Client: The target is a DUF2513 domain-containing protein from Agrobacterium: MRRDMDLIRALLLRFEKLHQTIGTILFELDDKDLQFEDYDPLVVAAHIRLMAEGRLIDAKVTGQGATMLNGITWAGHDFLDSVRDDRIWAKTKEGLHEAGGFTLDLAKALAKGLLKKQLENLTGVSIDI

The starting minibinder is: SRFERLKKEIHKLFSKLEIKVEKGESKEDLIKFFKEEFKKIAKKFKLSPEDVDLIIDMFEDLVSSQSYKEILKQLDKFRKIAIKILESQ

Consultant: All structures and binding outcomes here come from computation, not from measurement.

Client: Binder L62 grazes target T24 and L26, binder Q66 hydrogen-bonds to target T21, G23 and T24, and binder K80 grazes target E28. Is L62I/Q66S/K80Q predicted to help or hurt?

Consultant: It hurts badly. I62 settles against target T24 and L26, and Q80 still skims E28, but S66 loses the hydrogen bonds. Serine may be too short, though the replacements aren't tested separately.

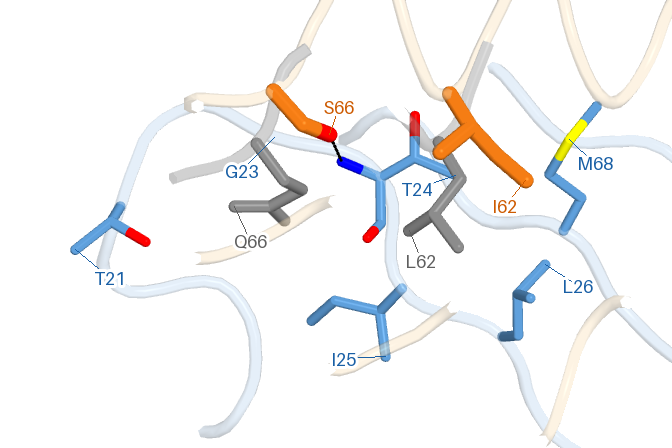
Q66S and L62I near target T21, G23, T24 and L26, with old side chains gray, new ones orange and target residues blue. Throughout, dashed lines are the polar contacts of just the one model drawn; a bond that most other predictions lack is treated as absent in the text.

Client: Binder K73 has no steady target contact. What affinity change is expected for K73Q?

Consultant: A large decrease. Q73 makes no steady contact either, and other binder residues even gain some packing, so the contacts don't explain this result.

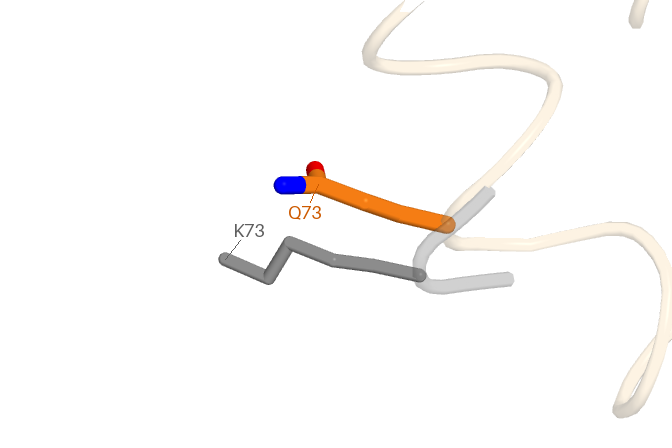
K73Q, with no target residue close enough to draw.

Client: Binder I85, in helix 4, rests against target Q64. Does I85E do anything to predicted binding?

Consultant: Yes, it strengthens it, and this becomes the best design so far. E85 lies against target T62 and G63 and hydrogen-bonds to the backbone of G63 and Q64. A carboxylate can accept bonds from a loop's exposed amides, which probably explains the gain. Binder D61 also picks up target K60 and N70, while binder S65 loses its bonds to target T24.

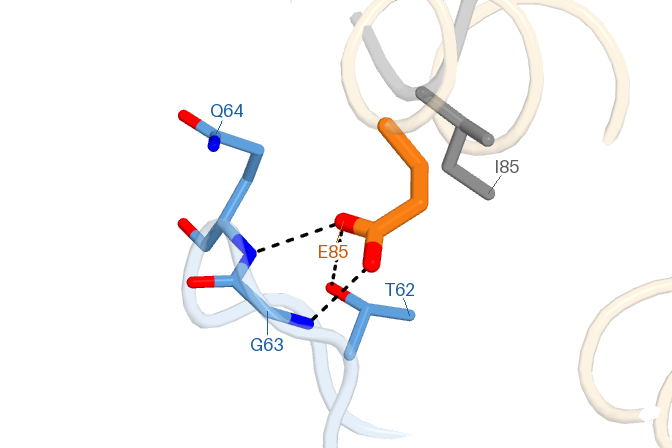
I85E beside target T62, G63 and Q64.

Client: With E85 kept, binder S65 skims target I22, G23 and T24, binder F78 leans on target L26, and binder S88 hydrogen-bonds to target Q64. Does S65K/F78I/S88H strengthen the modelled hold?

Consultant: No, it gets much weaker, and the binder cannot be placed reliably. Losing the aromatic ring might loosen the packing, but any of the three could be responsible.

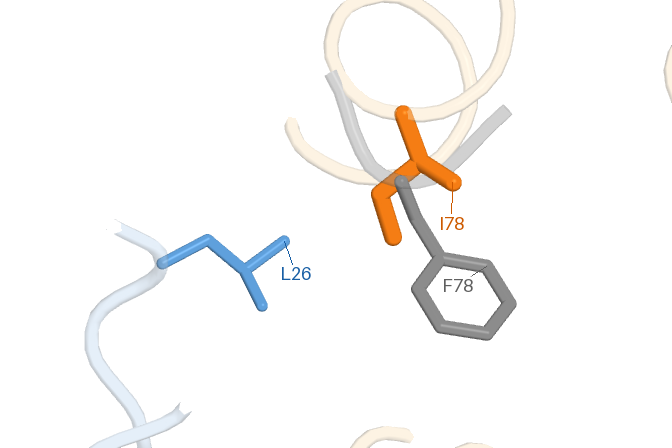
F78I near target L26, overlaid on the earlier design's pose.

Client: Binder E85 bonds to the backbone of target G63 and Q64. What consequence does E85Q have for predicted binding?

Consultant: Binding becomes weaker. Q85 keeps the bond to G63 but loses the one to Q64, along with the packing. Glutamine is nearly the same shape, so the charge and paired acceptor oxygens seem to matter.

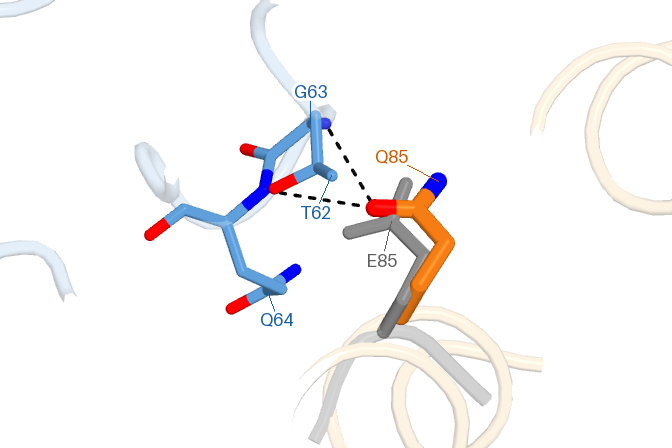
E85Q beside target T62, G63 and Q64.

Client: Binder E85 also sits against target T62. Tag the prediction for E85K as better, worse or tie.

Consultant: Worse, by a wide margin. K85 only brushes target T62, G63 and Q64. Lysine's amine donates hydrogen bonds and cannot accept them, which fits the idea that this loop favors an acceptor.

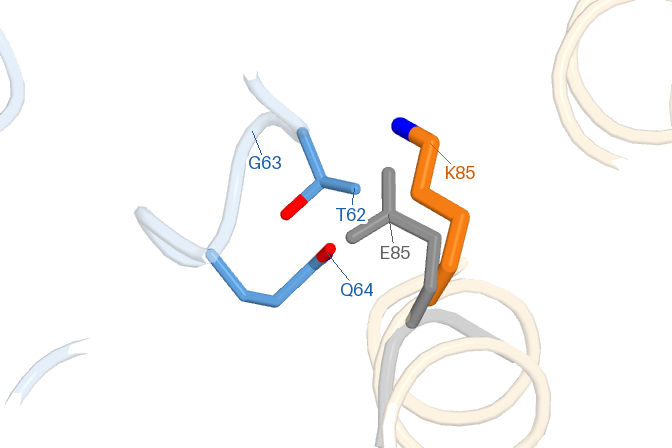
E85K beside target T62, G63 and Q64.

Client: Binder Q66 hydrogen-bonds to target T24. Binder K77 bonds to target L26's backbone and forms a salt bridge with D31, while binder I81 nestles against target L26, E28 and A66. Should Q66N/K77N/I81N help or hurt in the model?

Consultant: It hurts severely, leaving no trustworthy arrangement of the complex. Asparagine offers neither lysine's charge and reach nor isoleucine's nonpolar surface. Those are plausible causes, but neither is isolated here.

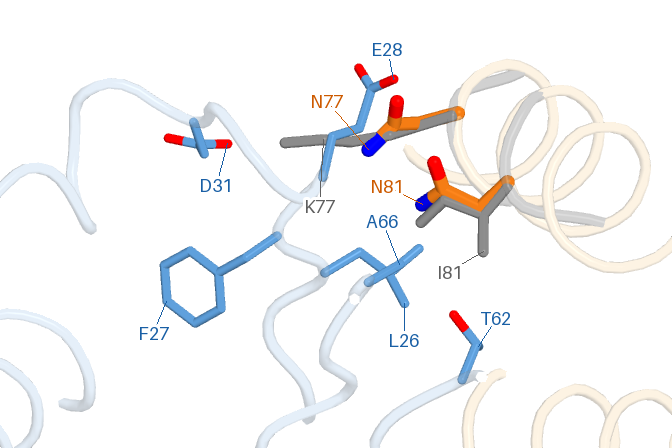
I81N and K77N near target L26, E28, D31 and A66, overlaid on the earlier design's pose.

Client: Binder D57 grazes target K60, binder L62 now meets target M68, and binder E85 holds the target's G63 loop. What is the expected affinity change for D57E/L62I/E85L?

Consultant: A steep decrease, with no dependable docking. Leucine's side chain cannot hydrogen-bond to that loop, consistent with the other results at 85, though the two accompanying replacements may contribute.

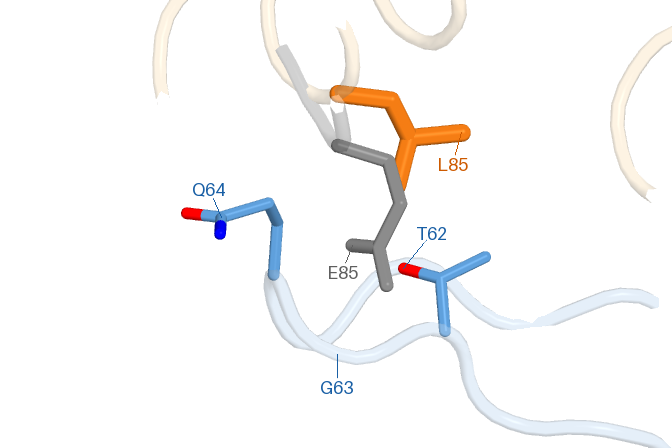
E85L beside target T62, G63 and Q64.

Client: Binder Q66 contacts target G23 and T24, binder K77 pairs with target D31, and binder F78 touches target L26. Does Q66M/K77Y/F78L do anything to computed binding?

Consultant: Yes, it weakens it greatly, and the binder's position becomes uncertain. Methionine is a poor hydrogen-bond partner, tyrosine cannot form the salt bridge, and leucine is smaller than phenylalanine. The loss may reflect any or all of these.

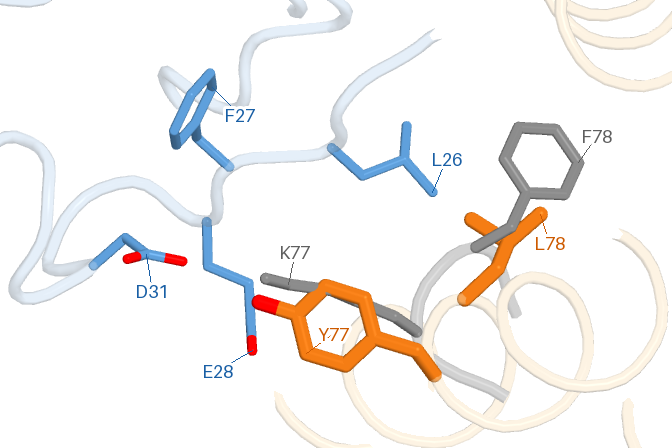
K77Y and F78L near target L26, F27, E28 and D31, overlaid on the earlier design's pose.

Client: Binder L54, in helix 3, lies against target K60 and T62. Is L54F predicted to strengthen the hold?

Consultant: No, binding gets weaker. F54 keeps T62 but loses K60, and the hydrogen bonds from binder D61 to target N70 and binder Q66 to target T24 disappear. The rigid ring may fit this strand less well and nudge the helix.

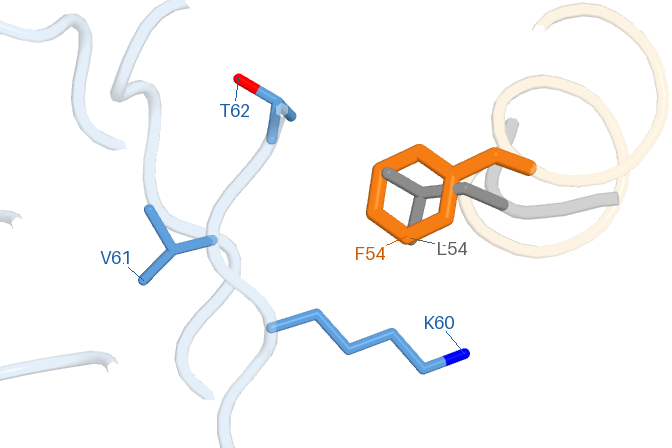
L54F beside target K60, V61 and T62.

Client: Binder L62 touches target M68, and binder S65 skims the target's G23 loop. Binder Q74 bonds to target T24's backbone and rests on L26. What consequence is expected from L62V/S65K/Q74E?

Consultant: Binding becomes much weaker. V62 meets target L26 instead of M68, K65 makes only glancing contacts, and E74 loses the backbone bond. Binder D61 also lets go of target K60 and N70. Glutamate lacks glutamine's donor group, which could matter at 74, but the three effects can't be separated.

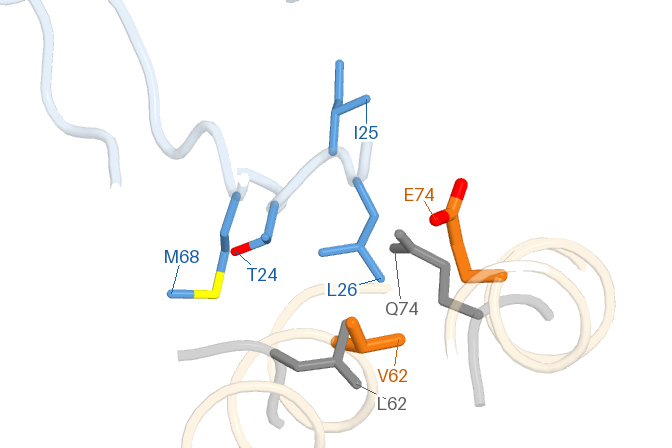
Q74E and L62V near target T24, I25, L26 and M68.

Client: Binder S65 grazes target T24, binder K77 bridges to target D31, and binder E85 bonds to target G63 and Q64. Is S65A/K77E/E85R predicted to be better, worse or a tie?

Consultant: Far worse, and no convincing complex emerges. E77 would bring negative charge toward target E28 and D31, while R85 would offer donors where acceptors seem preferred. Either reversal could be costly, and S65A's share is unknown.

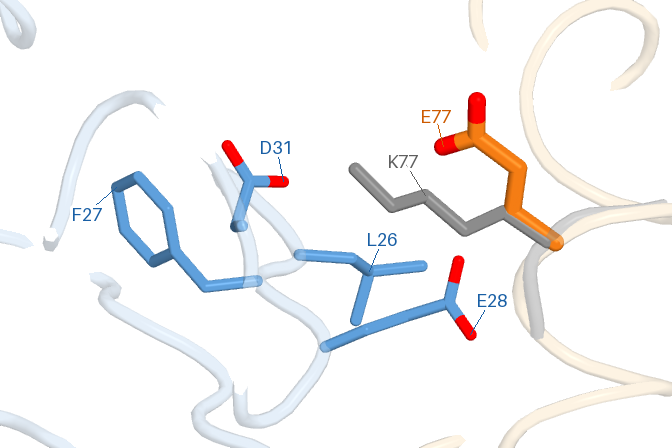
K77E near target L26, E28 and D31, overlaid on the earlier design's pose.

Client: Binder L62 sits against target M68. Does L62W help or hurt in the prediction?

Consultant: It hurts a great deal. W62 presses on target T24 and L26 instead, and the binder shifts, giving up contacts with target T62 and N70 and a hydrogen bond to T24. The indole is probably too bulky for the original fit.

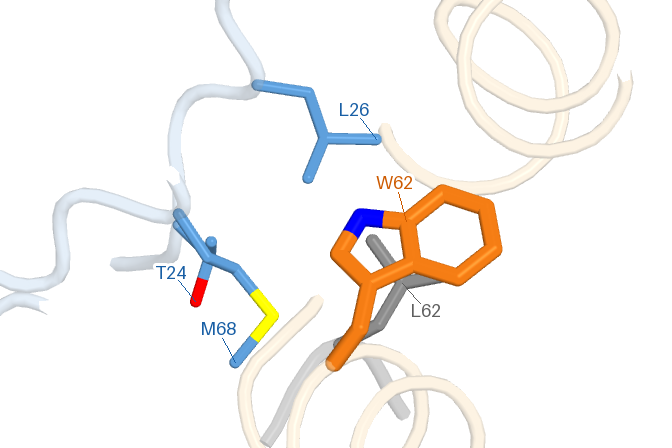
L62W among target T24, L26 and M68.

Client: Binder D61 forms a salt bridge with target K60, hydrogen-bonds to N70 and touches M68. What affinity change is expected for D61F?

Consultant: A large decrease. F61 lies against M68 and N70 but makes neither polar interaction. Binder D57 takes over the bridge to target K60, which apparently cannot compensate.

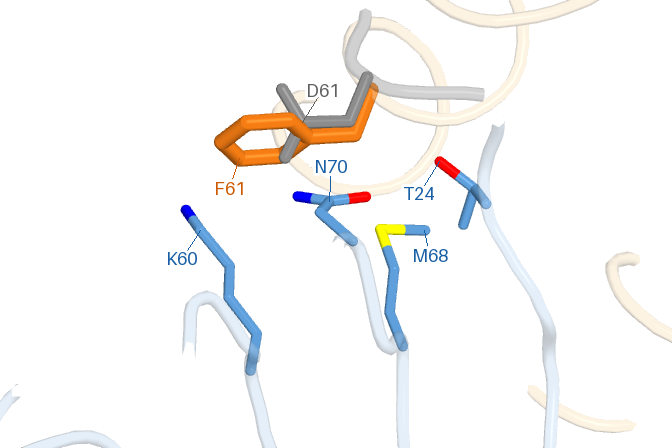
D61F near target T24, K60, M68 and N70.

Client: Binder I81 fits against target L26, E28 and A66. Does I81E do anything to modelled binding?

Consultant: Yes, it weakens it sharply, and the binder finds no reliable placement. A carboxylate here would face nonpolar L26 and A66 beside acidic E28, so lost hydrophobic packing and charge repulsion are both likely.

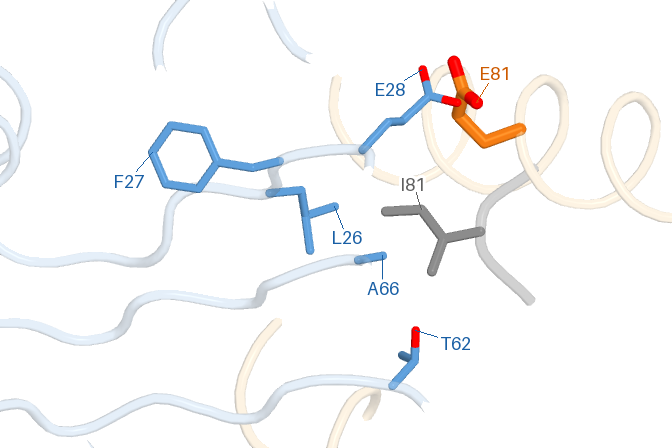
I81E near target L26, E28, T62 and A66, overlaid on the earlier design's pose.

Client: Binder E60 has no steady target contact, binder S65 skims target I22, G23 and T24, and binder Q66 hydrogen-bonds to target T24. Does E60R/S65L/Q66N strengthen the predicted hold?

Consultant: Yes, and it becomes the best design so far. L65 fits against target T24 and N70, N66 bonds to both T24's backbone and side chain, and R60 still has no steady partner. Binder Q74 adds a bond to target T24, and binder F78 meets target M68. A snugger fit around T24 may explain the gain, though no single replacement can take the credit. Since N66 is tolerated here, the earlier loss with Q66N/K77N/I81N more likely came from 77 or 81.

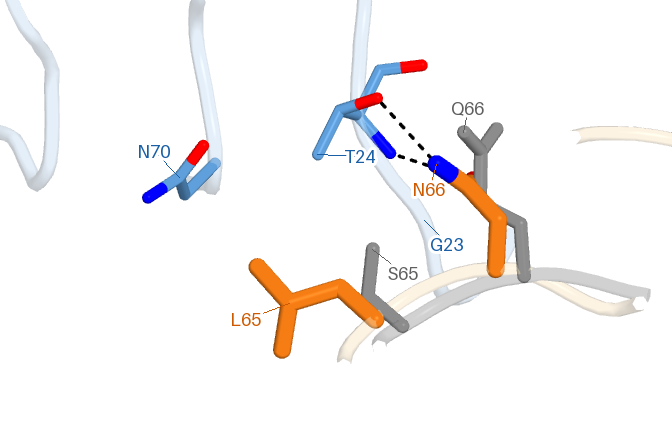
Q66N and S65L near target G23, T24 and N70.

Client: Which design is best overall?

Consultant: That one, carrying E60R/S65L/Q66N/I85E. It is predicted to bind far better than the starting design, with a confidently modelled interface: SRFERLKKEIHKLFSKLEIKVEKGESKEDLIKFFKEEFKKIAKKFKLSPEDVDLIIDMFRDLVSLNSYKEILKQLDKFRKIAIKELESQ

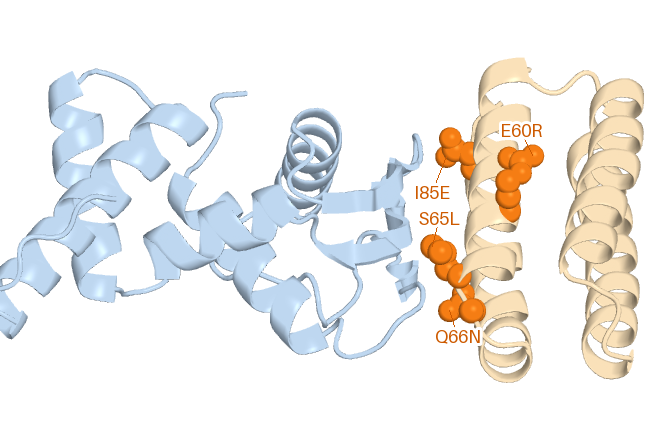
The final complex, with the target pale blue, the binder pale orange and side chains that differ from the start as orange spheres.

Client: What does this target want from a binder?

Consultant: The predictions favor a nonpolar center with well-matched polar contacts around it. On the binder, I81 covers target L26 and A66, while M58, L62 and F78 gather on target M68. Binder L54 lies along target K60 and T62, and binder L65 meets target T24 and N70.

Among the polar positions, the clearest preference is for glutamate at binder 85, facing the backbone of target G63 and Q64. Aspartate at binder 61 suits target K60 and N70. Lysine at binder 77 complements target D31, and amides at binder 66 and 74 bond to target T24, though the evidence for these three comes from combined replacements.

The predictions disfavor aromatic bulk at binder 54, 61 or 62, an acid at 81, and a neutral or positive side chain at 85. They also favor keeping binder K73, for reasons the contacts don't reveal.